The target was a bacterial nuclear transport factor 2 family protein.

Target sequence: MTHSLLVPVFAASVLLASCSSTNVAPSPDPRAELLALHEEAMRAHRESSADLLLRADAPDYVSANRGQITQPSLDVRRERFRQYLGTTRFSEYIDVVPPIVRVSDDGSLGWVIVQVRATGVQTTQEGGSKPLAFESAWIELYERREGSWYRIGNVSNFRP

Starting minibinder sequence: MEKKKLYEFEYKGNKKYLLIIKDEKGKYKLKLYDEKGEEIEIEALNPSFFLIEIKGDEYFDDFYGNYHALDNKEYYYLAMKVFDAVDKFLE

Backbone model:
Amino acid sequence: MTHSLLVPVFAASVLLASCSSTNVAPSPDPRAELLALHEEAMRAHRESSADLLLRADAPDYVSANRGQITQPSLDVRRERFRQYLGTTRFSEYIDVVPPIVRVSDDGSLGWVIVQVRATGVQTTQEGGSKPLAFESAWIELYERREGSWYRIGNVSNFRP
Amino acid sequence: MEKKKLYEFEYKGNKKYLLIIKDEKGKYKLKLYDEKGEEIEIEALNPSFFLIEIKGDEYFDDFYGNYHALDNKEYYYLAMKVFDAVDKFLE
């Protein structure tokens, strides 16, 4: 009868065995992960939350649209989206078609192609309200970095 | 503190002049002039210039790089030039 069975090898073993969370469970489908990130971004618009919208954005995020490349810093993006979402209240911000989700063969890159209809109101700087309605489509680009997906850029188009 | 900058750009082969003002209360004003110095009606409706009105028609910058013509497209490309200047002003 040895005391080593009572010793906290049990406690250490319990910590390692409570890492039963380390049991090899199937990894989440990367397409489902990207769809969930898109759904989170959609919800961020409906909730007017810039922090939620930018949660997965990479610091090296790049937009390409209108024949121009823009790469504002995360701080600049955060402030501009706080003002945009802080003065906008969406009554509708929805996918008009099912999102198209693709992942590279090695799982390191992904992209989500969406078409969104938005309806809402904006507060003007004089305190009034103006209706806002538009449709837009874009490709959001993702890169897997150290086990997490980051938004690294977009290409977007607007339907007048 | 008040911030004020004048921007010059070309539109349809003619110079335009855009004055952007952020006043002491943080409100934005736009003044747009043609090549002859005559004023073109313009207004910033939203504090960060992503909703503007040009001659009664509304234009929107969604910060994803899309410019939206909410009423009609007549001044769509002029609105693009205005939003490009706004981006510089906000840097």
């Amino acid at each position: 009868m040895t005391h080593s069975l009572l010793v906290p090898v049990f406690a250490a073993s319990v910590l390692l065995a409570s890492c039963s969370s380390t049991n090899v469970a199937p990894s989440p489908d990367p397409r489902a992960e990207l769809l969930a990130l898109h759904e989170e971004a959609m919800r961020a618009h409906r909730e007017s939350s810039a922090d939620l919208l930018l949660r997965a954005d990479a610091p090296d995020y790049v937009s390409a649209n209108r024949g121009q490349i823009t790469q504002p810093s995360l701080d600049v993006r955060r402030e501009r989206f706080r003002q945009y979402l802080g003065t906008t209240r969406f009554s509708e911000y929805i996918d008009v078609v099912p999102p198209i989700v693709r992942v590279s063969d090695d799982g390191s890159l992904g992209w989500v192609i969406v078409q969104v209809r938005a309806t809402g109101v904006q507060t003007t700087q004089e305190g009034g309200s103006k209706p806002l309605a538009f449709e837009s489509a874009w490709i959001e680009l993702y890169e897997r970095r150290e086990g997490s997906w980051y938004r690294i850029g977009n290409v977007s188009n607007f339907r007048p | 503190m008040e911030k004020k900058k004048l921007y010059e750009f070309e539109y349809k082969g003619n110079k335009k002049y855009l004055l952007i003002i952020k006043d002491e209360k943080g409100k934005y004003k736009l003044k747009l002039y043609d090549e002859k110095g005559e004023e073109i009606e313009i207004e910033a409706l939203n504090p960060s210039f992503f909703l503007i009105e040009i001659k009664g028609d509304e234009y929107f910058d969604d910060f994803y790089g899309n410019y939206h013509a909410l009423d009609n497209k007549e001044y769509y490309y002029l609105a693009m030039k205005v939003f490009d200047a706004v981006d510089k002003f906000l840097e």

All structures and binding effects described here are model predictions, and experiments might show something different.

## Trial 1: positions 50 and 58

Swapping F to N at position 50 and E to R at position 58 greatly improved predicted binding over the starting design. The binder's F50 had rested against target helix residues Q83 and Y84, while the smaller N50 retained Y84. On a binder strand, E58 had formed a salt bridge with the target's K130, whereas R58 hydrogen-bonded to the target backbone at P131. Arginine's long reach and hydrogen-bond donors may suit that backbone carbonyl, but neither swap was tested alone. Both were carried forward.

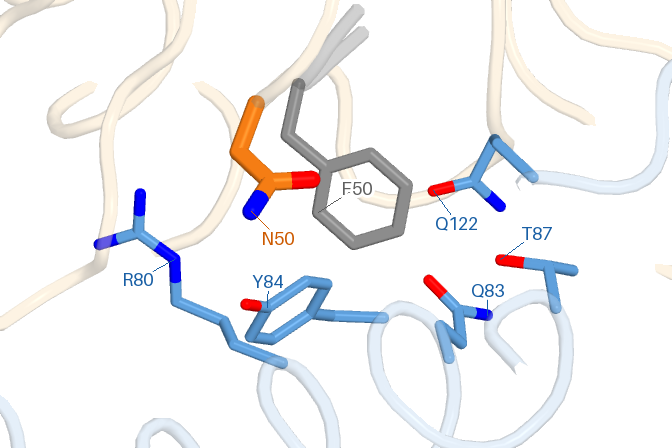
F to N at position 50, with the old side chain in gray, the new one in orange and target residues, including Q83, Y84 and T87, in blue. In every panel, a dashed line is a polar contact in that particular model; the text goes by what most predictions agree on, which may be fewer bonds.

## Trial 2: position 62

With D to H at position 62, the binder was predicted to bind far worse than the best design so far. Its loop residue D62 had hydrogen-bonded to the target's S136. Histidine instead lay against the target's Y84 and hydrogen-bonded to it, and the nearby binder Y64 lost contact with target H45. The loop probably needed the short aspartate and its link to S136 to sit well. Aspartate was retained.

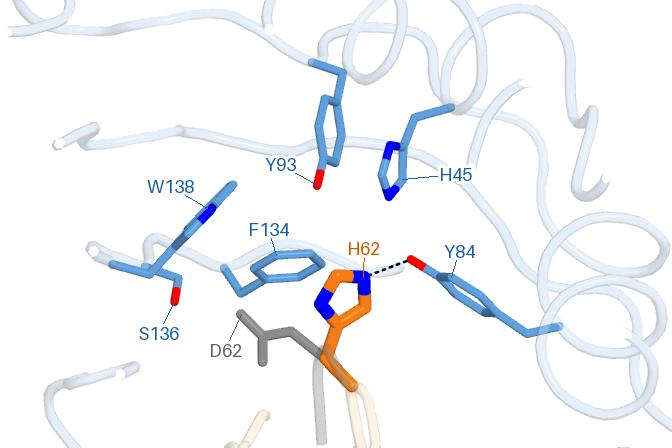
D to H at position 62, near target residues Y84, F134 and S136.

## Trial 3: positions 46, 50 and 66

Three swaps, N to F at position 46, N to E at position 50 and N to D at position 66, sharply reduced predicted binding. The binder's F46 gained packing against target T87 and Q122, but its E50 only grazed target Y84. Binder N66 had touched target S136 and hydrogen-bonded to the backbone of target A137, and D66 kept little of this. Aspartate lacks asparagine's amide donor, which may explain part of the loss. None of the swaps was kept.

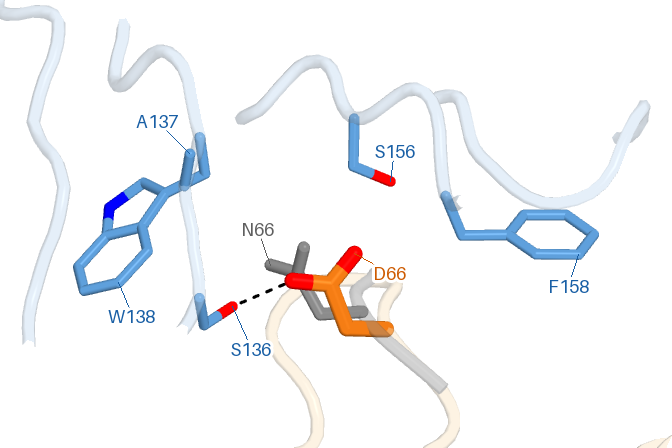
N to D at position 66, with target residues S136, A137, S156 and F158.

## Trial 4: positions 36, 64 and 90

This trial combined K to D at position 36, Y to H at position 64 and L to A at position 90, and predicted binding was improved. Like the tyrosine before it, binder H64 nestled against target H45, F81 and W138 and bonded through its backbone to target N154. It also added a hydrogen bond to target H45. Binder position 36 made no lasting contact in either form, and A90 still touched target R80. The new histidine bond is a plausible contributor, though its effect was not isolated. This variant became the best design so far.

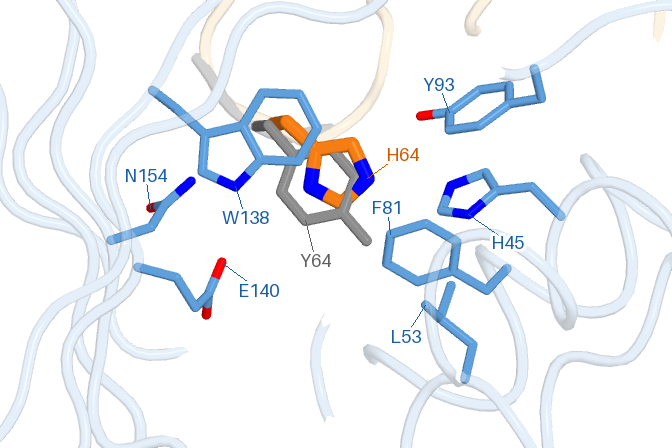
Y to H at position 64, among target residues H45, F81, W138 and N154.

## Trial 5: positions 28, 46 and 48

Changing Y to R at position 28, N to A at position 46 and S to A at position 48 was predicted to diminish binding. The binder's Y28 side chain had lain against target Q125 and hydrogen-bonded to its backbone. R28 gave up both contacts and formed a salt bridge with target E79. The alanines, which have no polar side-chain groups, lost hydrogen bonds to the target's Q122 and Y84 backbone. The new charge pairing apparently did not compensate, and the swaps were dropped.

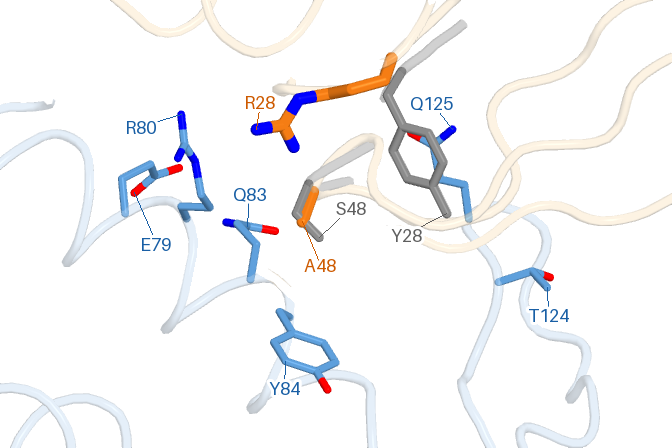
S to A at position 48 and Y to R at position 28, with target residues E79, Q83, Y84 and Q125.

## Trial 6: positions 28 and 64

A variant with Y to L at position 28 and H to Y at position 64 was predicted to bind worse. Binder L28 kept its backbone bond to target Q125 but did not replace the tyrosine's side-chain contacts. Binder Y64 preserved the aromatic packing and added a backbone bond to target S156, yet lost the hydrogen bond to target H45. Either loss could have mattered, and neither swap was retained.

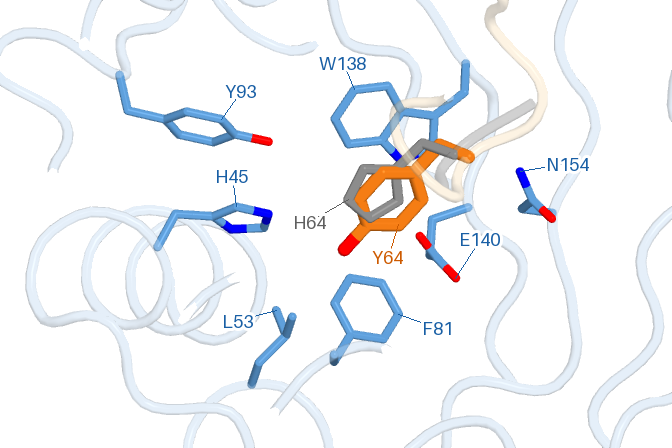
H to Y at position 64, beside target residues H45, F81 and W138.

## Trial 7: positions 45 and 63

After L to K at position 45 and F to Y at position 63, predicted binding was greatly reduced. Binder position 45 exchanged packing against target K130 for a salt bridge with target E126. Binder Y63 stayed against target R80, F81 and Y84 and added a hydrogen bond to R80, while binder residues 28, 46 and 48 lost hydrogen bonds. An extra hydroxyl in this largely aromatic site, or the new lysine, may have shifted the binder. The variant was set aside.

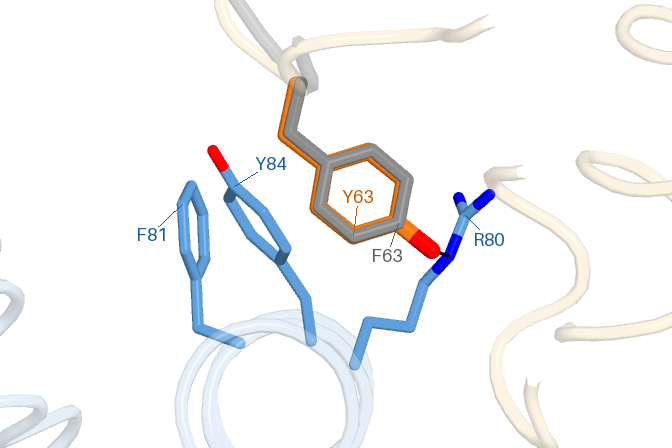
F to Y at position 63, with target residues R80, F81 and Y84.

## Trial 8: positions 63 and 65

Introducing F to W at position 63 and G to L at position 65 gave a design predicted to bind far worse. It could not be placed reliably on the target, so its contacts were unknown. Previously, binder F63 had fitted against target R80, F81 and Y84, and binder G65 had skimmed target N65, N154 and S156. Both swaps added bulk to the same loop, which may have had no room for it. Both were discarded.

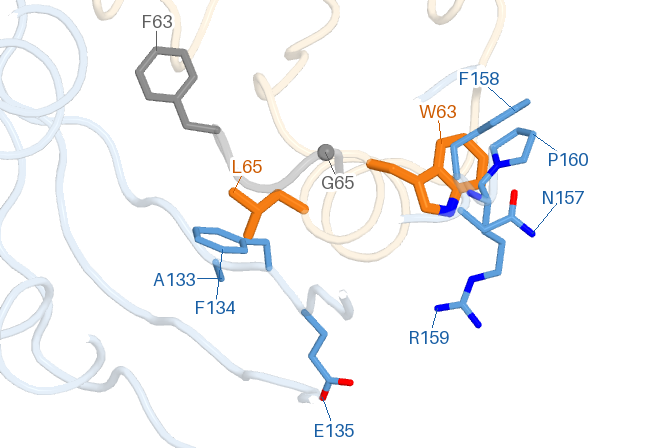
F to W at position 63 and G to L at position 65, overlaid on the earlier design's pose, with target residues including F134, E135 and F158.

## Trial 9: positions 65 and 70

The pairing of G to R at position 65 with L to M at position 70 was predicted to diminish binding severely. Again, no dependable binding arrangement emerged. Binder L70 had made only glancing contact with target L132 and A133. Glycine fits tight spaces and allows unusual backbone turns, so its removal is a likely cause here and in trial 8, although it was never replaced alone. The best design so far stood.

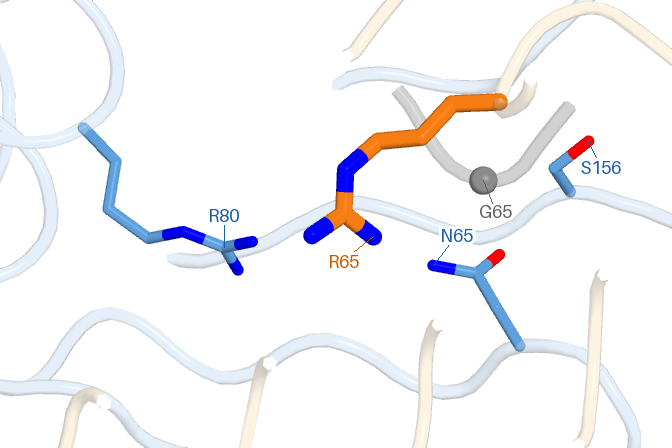
G to R at position 65, overlaid on the earlier design's pose, with target residues N65, R80 and S156.

## Trial 10: positions 58 and 66

Swapping R to F at position 58 and N to Q at position 66 strongly reduced predicted binding. Binder F58 leaned on target K130, but its ring could not replace the hydrogen bond to the target's P131 backbone. Binder N66 had bonded to the target's S156 and A137 backbone, whereas Q66 engaged target R159. The extra methylene may have carried the amide past its former partners. Neither swap was kept.

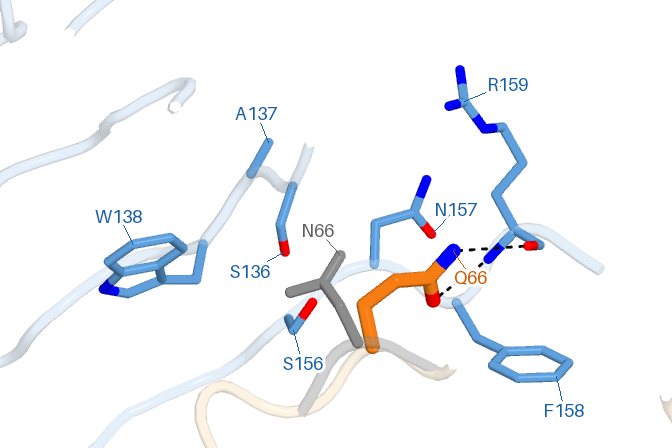
N to Q at position 66, with target residues S136, A137, S156 and R159.

## Trial 11: position 28

On its own, Y to I at position 28 reduced predicted binding. Binder I28 held the backbone bond to target Q125 but lacked the tyrosine's packing and side-chain hydrogen bond. Binder A44 and L45 gained backbone bonds to that same glutamine, while binder N46 lost its bond to target Q122. Arginine and leucine had lost the same Q125 contacts, suggesting that this site favored tyrosine's combination of ring and hydroxyl. Tyrosine stayed.

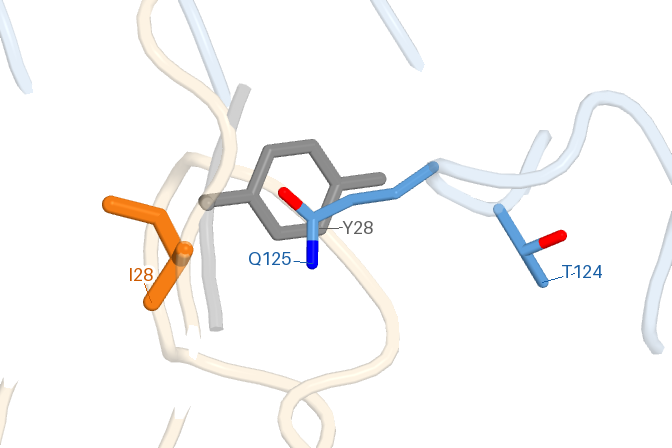
Y to I at position 28, next to target residues T124 and Q125.

## Trial 12: positions 28 and 64

Combining Y to I at position 28 with H to Y at position 64 produced a binder predicted to bind worse than the best design so far. As in trial 6, the side-chain contacts with target Q125 and the hydrogen bond to target H45 disappeared. Because isoleucine alone had already been unfavorable, the trial did not establish a separate cost for binder Y64. The pair was not carried forward.

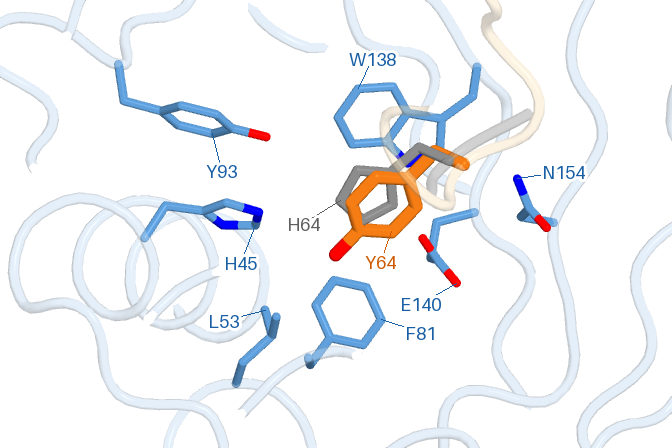
H to Y at position 64, with target residues H45, F81, W138 and N154.

## Trial 13: position 91

The swap of E to Q at position 91 left predicted binding essentially unchanged. In both forms, the binder's C-terminal residue only brushed target V76, so its side-chain charge probably mattered little to the interface. Glutamate was retained.

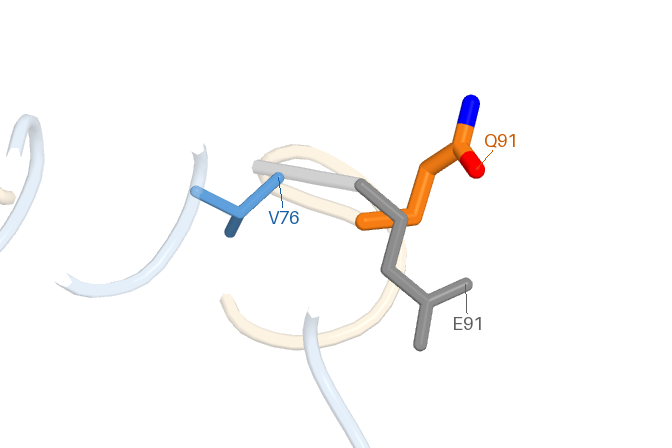
E to Q at position 91, near target residue V76.

## Trial 14: positions 45 and 58

Together, L to S at position 45 and R to F at position 58 were predicted to diminish binding. Binder position 45 moved from target K130 to T124 and formed a backbone-to-backbone bond with target Q125, while binder Y28 lost its hydrogen bonds to that glutamine. Binder F58 again touched target K130 in place of the bond to target P131. The new contacts apparently did not make up for those lost, and both swaps were dropped.

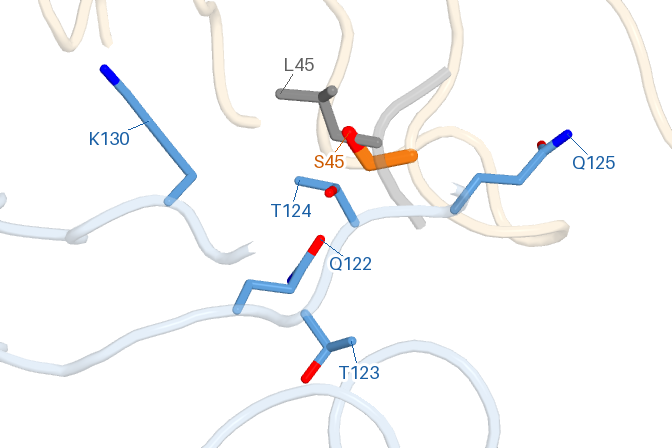
L to S at position 45, with target residues T124, Q125 and K130.

## Trial 15: position 77

With Y to E at position 77, the design was predicted to bind better. Y77, on the binder's helix, had only lightly contacted target F158 and P160, and E77 had no consistent target partner. The contacts did not explain the gain. This variant became the best design so far.

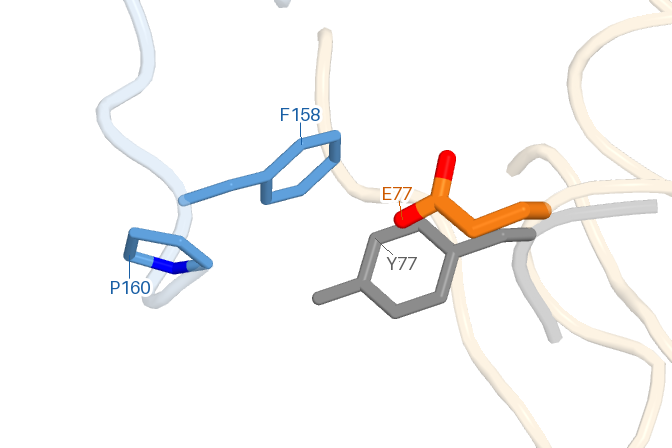
Y to E at position 77, with target residues F158 and P160.

## Trial 16: positions 51 and 80

Following L to I at position 51 and M to F at position 80, predicted binding was reduced. Binder I51 still touched target Q122, and binder F80 kept the methionine's contact with target R66 while also reaching target F158. However, binder S48 lost its bond to the target's Y84 backbone, and binder H64 lost packing against target H45. The rigid ring or the altered branching may have disturbed the fit elsewhere. Neither swap was adopted.

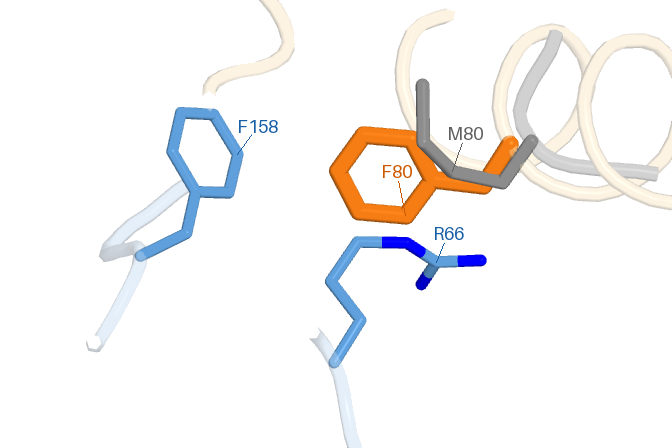
M to F at position 80, with target residues R66 and F158.

## Trial 17: positions 62 and 67

Changing D to S at position 62 and Y to I at position 67 greatly reduced predicted binding. Binder S62 remained against target F134, and binder I67 against target R66. The target's S136, however, lost its hydrogen bonds to both position 62 and H68 of the binder. Taken with trial 2, this suggested that the aspartate's bond to S136 helped anchor the loop, although the isoleucine may also have contributed. The swaps were discarded.

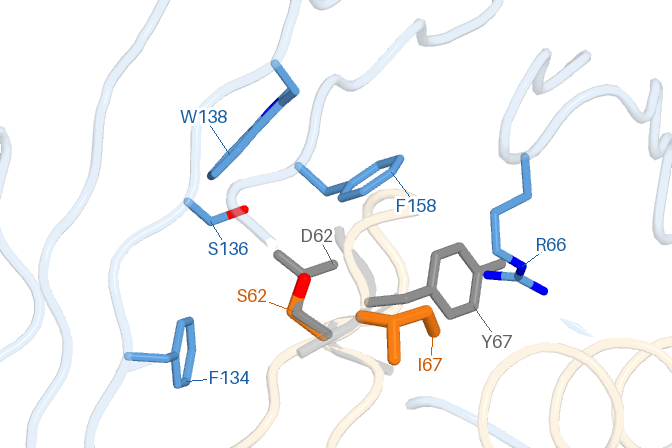
D to S at position 62 and Y to I at position 67, with target residues R66, F134 and S136.

## The resulting design and the target's preferences

The best design overall came from trial 15 and was predicted to bind far better than the start. It carried K to D at position 36, F to N at position 50, E to R at position 58, Y to H at position 64, Y to E at position 77 and L to A at position 90.

Final sequence: MEKKKLYEFEYKGNKKYLLIIKDEKGKYKLKLYDEDGEEIEIEALNPSFNLIEIKGDRYFDDFHGNYHALDNKEYYELAMKVFDAVDKFAE

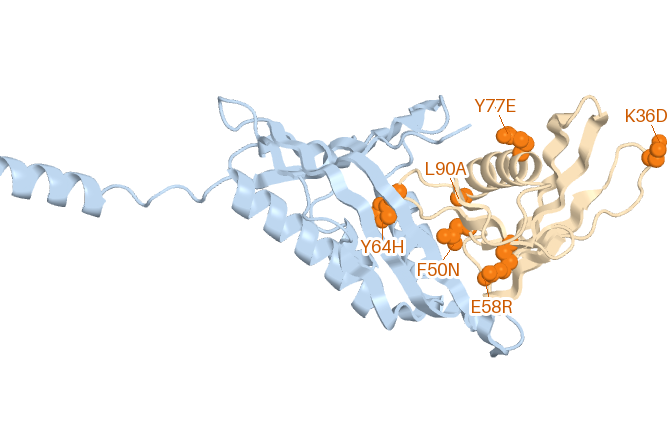
The whole final complex, with the target in pale blue, the binder in pale orange and side chains that differ from the start as orange spheres.

The predictions favored an interface built around binder positions 60 to 68. Phenylalanines at 60 and 63 together covered target F81, Y84, L132 and F134, and histidine at 64 combined aromatic packing with a hydrogen bond to target H45. Between and beside these rings, small residues were favored: aspartate at 62 to bond with target S136 alongside binder H68, glycine at 65, and asparagine at 66 to reach target A137 and S156.

Around this core, the favored binder placed tyrosine at 28 against target Q125, small polar residues at 46, 48 and 50 near target Q122 and Y84, and arginine at 58 toward the target's P131 backbone. Its helix residues D84 and D87 paired with target R66 and R80, though neither was varied.

The predictions argued against enlarging binder residues 62, 63, 65 or 66, replacing Y28, and trading established hydrogen bonds for extra packing or salt bridges. Much of this advice rests on combined swaps, with the most direct support for keeping the binder's Y28 and D62 and for choosing glutamate over tyrosine at position 77.